The target is a transposase IS200-like domain-containing protein.

Target sequence: MSDYRRSREGRLFFFTVVTHHRRPILTSDSARTCLRRAISEVREDRPFHVTAAVLLPDHLHAIWELPRDDIDYSTRWRRIKSLFTKYWLDAGGSPAAISRSRAHRKEQGVWQRRFFEHTIQNDQDFQRCFDYLHVNPVKHRQVERVQDWPWSSFHKYVRSGHYPVDWGGGDAWYGDEFTHFE

Starting binder sequence: MSDKMAAINKYSVKEVKEILRESDNPLGKEIADGIGEDLGELFMFLWQNPKKTFDILYDIVDEYDERERAKQ

Structure prediction before any mutation:
């Protein structure tokens, strides 16, 4: 529940945000720059702290801490998606083909409309989400070792002593319990 | 207004830190100390810090890159 690594005044949430058709666009240099810009701009108007993050080619996971007086993560993600789309298309990114339904709603073919959210309930729940987030690049077979995926908060937490550098081996610990987090 | 890749992506983390430390901007050294040692630590630094810090970092590296390109 609480942020046991620092003084905590907010609420913790786990998110999965996915590209339209799971297109593998997010880890290019251009996309990473655009995403970082979008995140920093939204944070200025609506504060949040990124406790953990991992960026995969077709989706991301993040754990945010939101202030108790403004827990509107939906508005934050909507703005991030909108700003990313603007910046990425301006940089030469290509939208995916969209269905007639999405065209009617004037969607841009970059992001899935919905995202997954889980409100973190306690320290054990936090630790499970935290570990799931960090093992995700191995789970998705992007790399054989967690340490080899650069776009991850894992490296910060190795430096601070939360993980050994060789953490994340073995299949047993990312079993079926997180299937709906994808 | 072309949204080209930021110049930072041309450089290793070690090179970025050196560029920052040698900059005339008084915050360059502090930012260099904060970005850690590898791409993953830089990734997280960029996701956690305010827009102002990000903008300063990118401006310093972009100015360096422009000067280096002008030498060629």
């Amino acid at each position: 529940m609480s942020d046991y690594r620092r003084s905590r005044e907010g609420r913790l949430f786990f998110f999965t945000v996915v590209t339209h058709h799971r297109r593998p666009i997010l880890t290019s240099d251009s996309a990473r720059t655009c995403l970082r810009r979008a995140i920093s701009e939204v944070r200025e108007d609506r504060p949040f702290h990124v406790t953990a993050a991992v960026l995969l080619p077709d989706h991301l996971h993040a754990i945010w801490e939101l202030p108790r007086d403004d827990i509107d993560y939906s508005t934050r993600w909507r703005r991030i998606k909108s700003l990313f789309t603007k910046y990425w298309l301006d940089a030469g990114g290509s939208p995916a083909a969209i269905s007639r339904s999405r065209a009617h709603r004037k969607e841009q073919g970059v992001w899935q409309r919905r995202f997954f959210e889980h409100t973190i309930q306690n320290d054990q729940d936090f630790q499970r989400c935290f570990d799931y987030l960090h093992v995700n690049p191995v789970k998705h077979r992007q790399v054989e070792r967690v340490q080899d995926w650069p776009w991850s908060s894992f490296h910060k937490y190795v430096r601070s002593g939360h993980y050994p550098v060789d953490w994340g081996g073995g299949d047993a610990w990312y079993g079926d319990e997180f299937t709906h987090f994808e | 207004m072309s949204d080209k890749m930021a110049a930072i992506n041309k450089y290793s983390v070690k090179e970025v830190k050196e560029i920052l430390r040698e900059s005339d901007n008084p915050l360059g050294k502090e930012i260099a100390d904060g970005i850690g040692e590898d791409l993953g630590e830089l990734f997280m630094f960029l996701w956690q810090n305010p827009k102002k810090t990000f903008d300063i970092l990118y401006d310093i590296v972009d100015e360096y890159d422009e000067r280096e390109r002008a030498k060629q």

All structures and outcomes here are computed predictions, untested by experiment.

The first mutant makes four replacements in the starting binder, our initial baseline: D3S, F43D, F54I and Y58D. Binder Phe43 rests against target Ala53, Leu55, Trp151 and Ser152, and Phe54 against target Arg36 and Arg37. Tyr58 only grazes the target, and Asp3 has no lasting contact. The mutant is inferior by the score. The binder shifts, Asp43 forms salt bridges with target Arg32 and Arg36, and positions 54 and 58 lose touch. The new charge pairs probably fail to repay the lost aromatic packing, although no single replacement can be blamed.

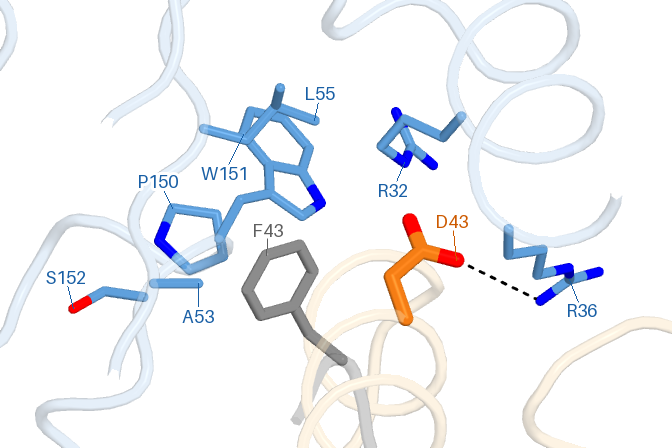
F43D, with the old side chain in gray, the new one in orange, and target residues including Arg32, Arg36 and Trp151 in blue. Throughout, dashed lines are the polar contacts of just the one model drawn; the text goes by what most predictions agree on, which may be fewer bonds.

M44Y changes a methionine in binder helix 4 that lies against target Ala52 and Ser153. Predicted affinity is far lower, and the binder can no longer be placed reliably. A plausible reason is that a flexible methionine fits a space that cannot accept a broad, rigid ring.

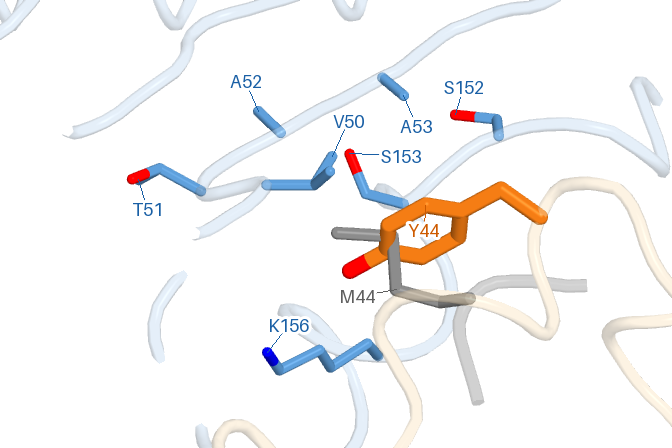
M44Y beside target Ala52, Ala53 and Ser153.

The next mutant combines M5H, E37W, N49Q and K51S. The backbone of binder Asn49 hydrogen-bonds to target Arg43, and Lys51 lies along Ser40, Glu41 and Glu44 of a target helix. Met5 and Glu37 merely brush target Ser30 and Arg159, respectively. Computed binding goes down sharply, leaving no dependable model of the complex. Removing a lysine from beside two glutamates may contribute, but the four effects cannot be separated.

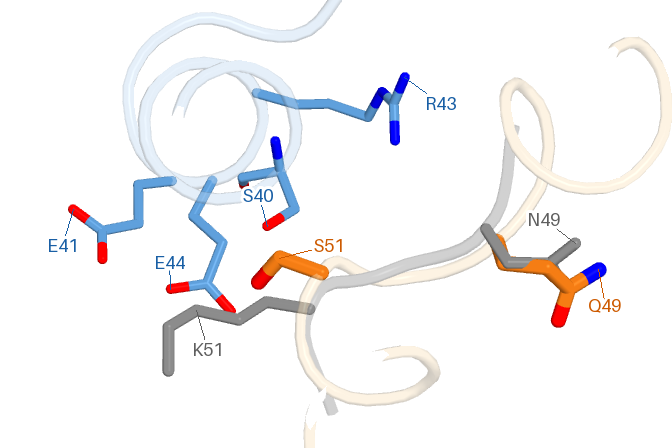
K51S and N49Q, overlaid on the baseline pose, near target Ser40, Glu41, Arg43 and Glu44.

In E41M, the residue replaced is a helix 4 glutamate that touches target His155 and forms a salt bridge with target Arg159. The replacement is predicted to be very damaging. No convincing binding mode remains. Methionine offers similar reach without the charge, which suggests that the pairing with arginine matters.

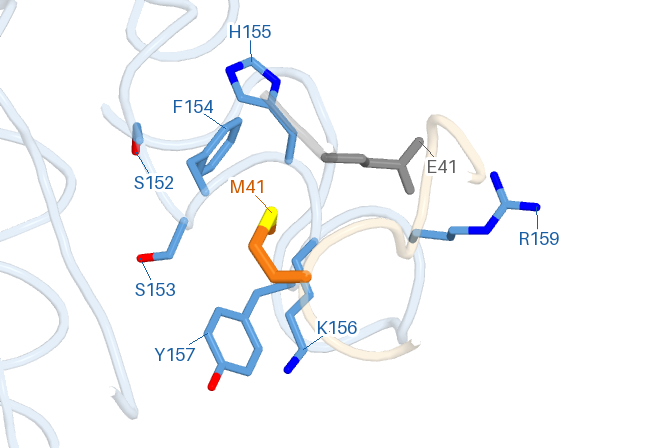
E41M on the baseline pose, with target His155, Lys156 and Arg159.

N49W alters the binder loop between helices 4 and 5, where Asn49 bonds through its backbone to target Arg43. By the score this mutant is far inferior, and its position on the target is uncertain. Tryptophan has the same backbone atoms, so the contact alone does not explain the result; perhaps the loop needs a conformation that asparagine adopts more easily.

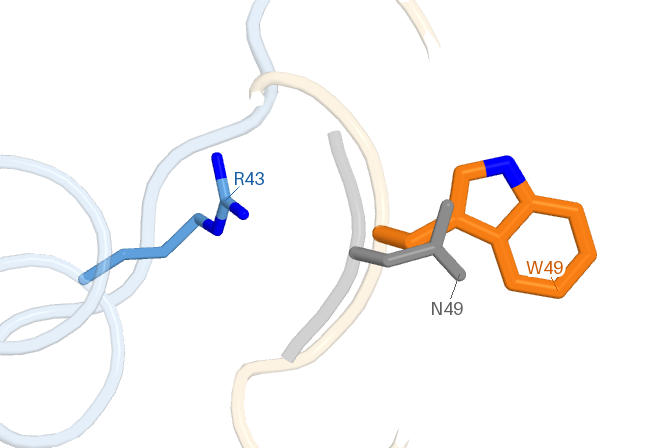
N49W next to target Arg43.

N9T, L39V, E41N and K52H are tested together. Binder Asn9 touches target Asp29, Leu39 sits on target Pro150 and Trp151, and Glu41 pairs with target Arg159, while Lys52 has no regular partner. The set is predicted to be severely harmful, and it yields no trustworthy complex. Losing the charge at position 41 could be enough, as E41M suggests, and the shorter valine may also reach the target less well.

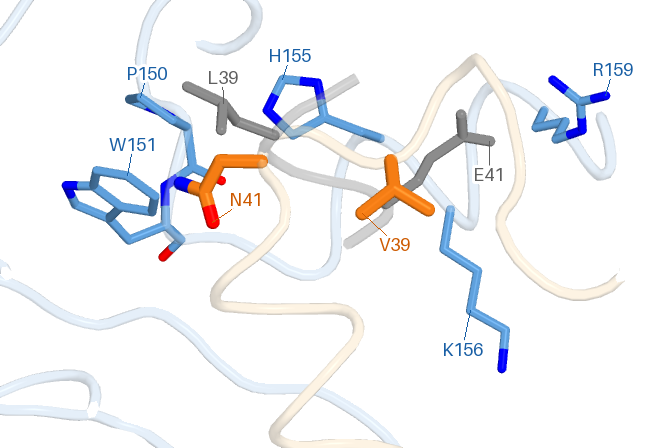
L39V and E41N superimposed on the baseline pose, with target Pro150, Trp151, His155 and Arg159.

Another mutant carries D3W, D38S, F43Y and L46Y. In helix 4, Phe43 occupies the patch around target Leu55 and Trp151, and Leu46 leans on target Arg36. Of the binder's loop residues, Asp38 skims target His155 and Asp3 stays clear. Predicted affinity is much lower, with no clear docking arrangement. The tyrosines may crowd the interface or bury a hydroxyl without a partner, though neither is tested alone.

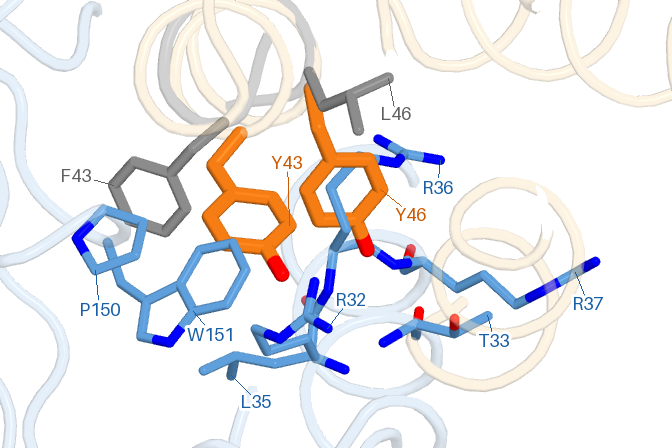
F43Y and L46Y on the baseline pose, near target Arg32, Arg36, Pro150 and Trp151.

Now consider D3G, M5A, D38V and M44A. Among the original residues only Met44, against target Ala52 and Ser153, makes substantial contact. Computed binding falls steeply, and the binder finds no definite placement. Alanine may leave a cavity at position 44. Read alongside M44Y, this hints at a site sensitive to size in both directions, but the other three replacements could also be responsible.

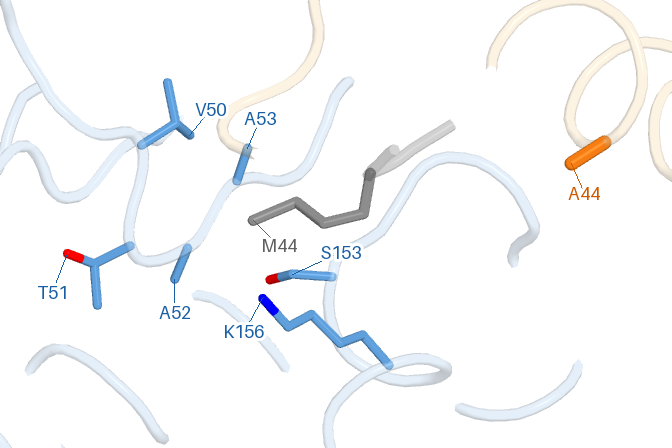
M44A overlaid on the baseline pose, with target Val50, Ala52 and Ser153.

F43Y, L46D, W47E and Q48D all fall in helix 4. Next to the contacts of Phe43 and Leu46, binder Trp47 nestles against target Leu35, Arg36, Ile39 and Ala53, and its backbone bonds to target Arg43. Gln48 hydrogen-bonds to target Lys156 and the backbone of Val50. This combination is predicted to be highly damaging. There is no reliable structure to inspect, but putting carboxylates on a largely nonpolar surface probably sacrifices packing and adds the cost of stripping water from charges.

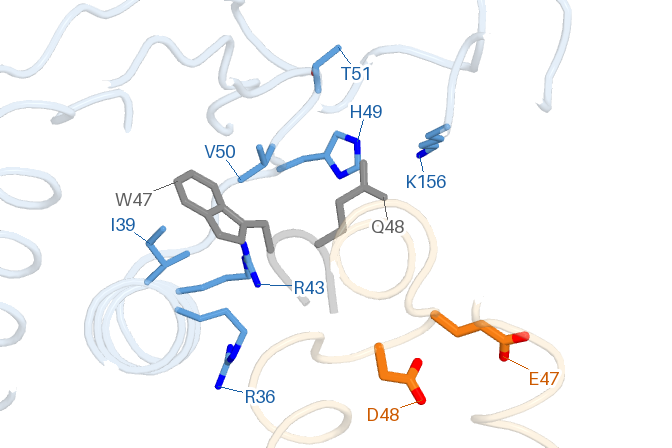
W47E and Q48D on the baseline pose, among target Arg36, Ile39, Arg43, Val50 and Lys156.

G40F adds a side chain where helix 4 passes lightly over target Pro150, Ser152 and His155. The mutant is greatly inferior by the score and has no well-defined bound position. Glycine presumably lets the helix approach this target loop closely, whereas a phenyl ring would hold it away.

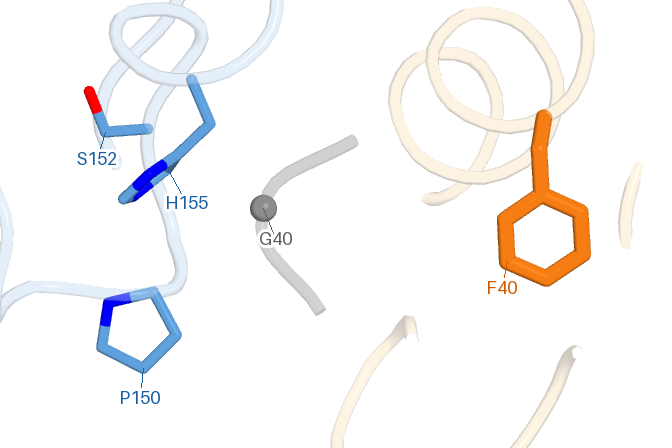
G40F superimposed on the baseline pose, beside target Pro150, Ser152 and His155.

M5Y replaces the helix 1 methionine that has only a glancing contact with target Ser30. Computed binding goes up markedly, and this mutant becomes the baseline. Tyr5 settles against target Thr33 and Arg37. Elsewhere, binder Phe54 gains contact with target Ser40, while Gln48 loses its hydrogen bond to target Lys156. The ring probably supplies a broad face for a stretch of target helix that methionine leaves mostly uncovered.

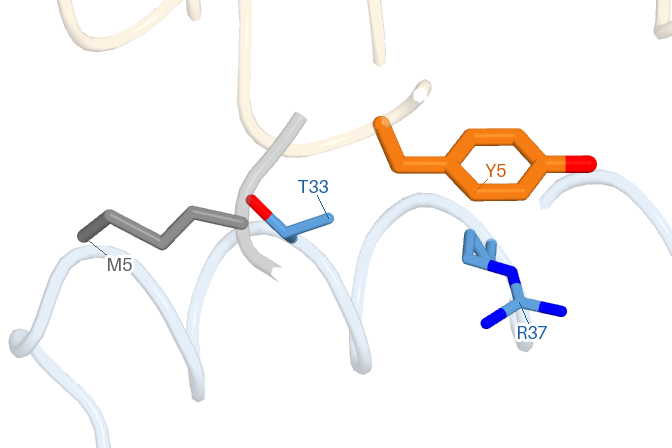
M5Y with target Thr33 and Arg37, the earlier binder overlaid on the new pose.

With Tyr5 in place, D38T changes the loop aspartate at the fringe of target His155. The replacement is predicted to be harmless but brings no gain, so it is not kept. Threonine touches the histidine just as lightly, suggesting that the negative charge here contributes little.

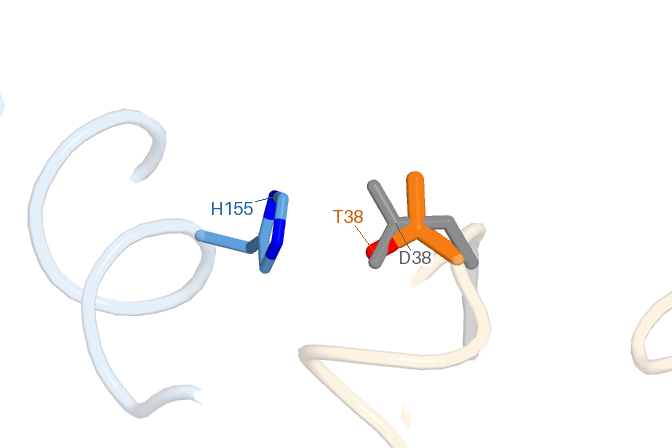
D38T beside target His155.

F43M exchanges the ring lying on target Ala53, Leu55, Trp151 and Ser152 for a flexible nonpolar chain. Predicted affinity is about the same, and the baseline stands. Met43 keeps these partners except Leu55. Among several nearby adjustments, binder Gly40 gains a backbone-to-backbone hydrogen bond with target Pro150. The patch appears to accept nonpolar bulk without requiring an aromatic ring.

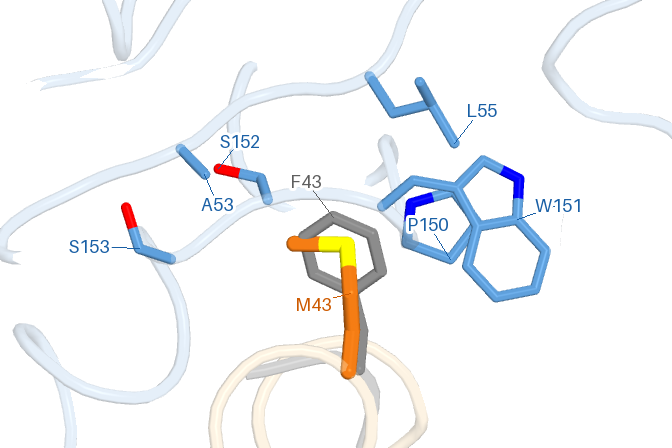
F43M among target Ala53, Leu55, Trp151 and Ser152.

E41S returns to the binder glutamate that rests on target His155 and pairs with Arg159. It is predicted to be very harmful. Ser41 still hydrogen-bonds to the arginine, but the salt bridge and packing are gone, and binder Glu37 also loses contact with Arg159. Since methionine, serine and, in combination, asparagine all fare badly, the site probably calls for a negative charge with sufficient reach.

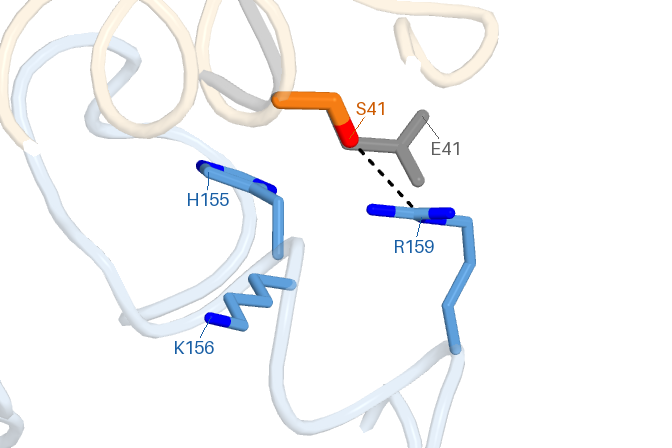
E41S with target His155, Lys156 and Arg159.

The next mutant joins D38T and F43M with Q48N and F54L. In the baseline, Asp38 and Phe43 sit as just described, Gln48 bonds to the backbone of target Val50 and touches Lys156, and Phe54 covers target Arg36, Arg37 and Ser40. The result is far superior by the score, and all four replacements join Tyr5 in the baseline.

Thr38 now presses on target His155, and Met43 on target Ala53, Trp151 and Ser152. Asn48 keeps the Val50 bond, packs against that residue and adds a hydrogen bond to target His49, while its backbone takes over from Trp47 in bonding to target Arg43. Leu54 hardly reaches target Ser40, but binder Asn9 and the Tyr5 backbone gain hydrogen bonds to target Arg36. The Gly40 bond to target Pro150 also reappears. Because D38T and F43M are each neutral alone, the gain presumably comes from Q48N, F54L or the combination. One possibility is that the smaller leucine frees Arg36 to engage helix 1.

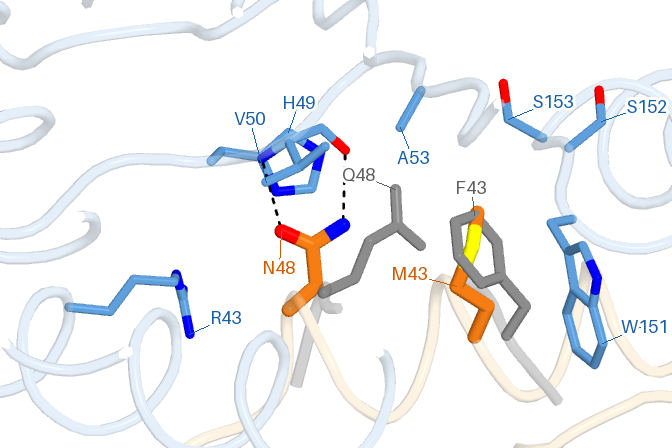
F43M and Q48N with target Arg43, His49, Val50, Ala53 and Trp151.

N9Y replaces the helix 1 asparagine that now touches target Asp29 and hydrogen-bonds to Thr33 and Arg36. Computed binding goes down, so Asn9 stays. Tyr9 lies against target Asp29, Arg32 and Thr33 but makes neither hydrogen bond, and binder Asn49 loses its backbone bond to target Arg43. On this polar surface, extra packing seems a poor exchange for a well-placed amide.

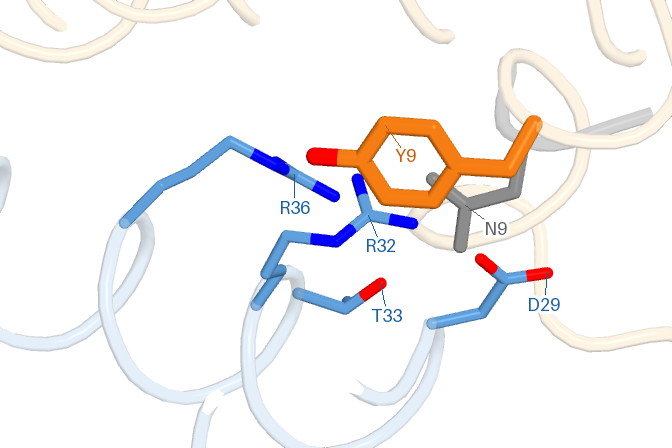
N9Y near target Asp29, Arg32, Thr33 and Arg36.

N48E puts a longer, charged side chain where Asn48 hydrogen-bonds to target Arg43, His49 and Val50. The replacement is predicted to be tolerated, with no real change, and is not carried forward. Glu48 retains the backbone bond to Arg43 and the packing against Val50 but loses the other hydrogen bonds. Those bonds therefore look dispensable, which cautions against crediting them for the earlier gain.

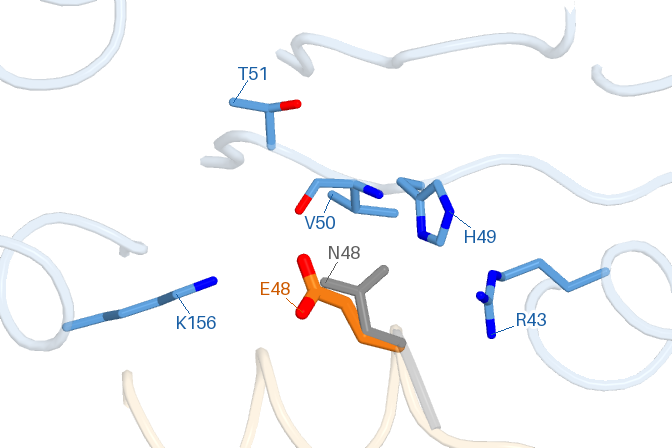
N48E beside target Arg43, His49, Val50 and Lys156.

The best design overall carries M5Y, D38T, F43M, Q48N and F54L. Its interface is modelled with confidence, and its predicted affinity is far higher than that of the starting binder.

Final binder sequence: MSDKYAAINKYSVKEVKEILRESDNPLGKEIADGIGETLGELMMFLWNNPKKTLDILYDIVDEYDERERAKQ

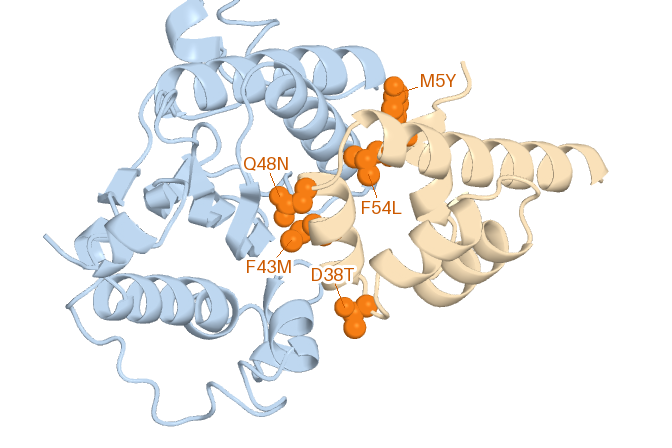
The whole final complex, with the target in pale blue, the binder in pale orange, and side chains that differ from the start as orange spheres.

Against this target, the predictions favor an interface built on binder helix 4. Its nonpolar face sets Leu39 on target Pro150 and Trp151, Met or Phe at position 43 on target Ala53 and Trp151, and Met44 by target Val50 and Ser153. Leu46 and Trp47 cover the target helix around Arg36, although they, like Leu39, are tested only in groups. Single replacements support keeping glycine at 40, glutamate at 41 opposite target Arg159, and asparagine in the loop at 49. In helix 1, the predictions favor tyrosine at 5 against target Arg37 and a small hydrogen-bonding residue, asparagine, at 9. Positions 38 and 48 allow some choice of polar side chain, and 54 need not be aromatic.

The predictions argue against large rings at binder positions 9, 40, 44 and 49, and against neutralizing position 41. With less certainty, because the evidence comes from combined replacements, they also disfavor acidic residues at 43, 46 and 47.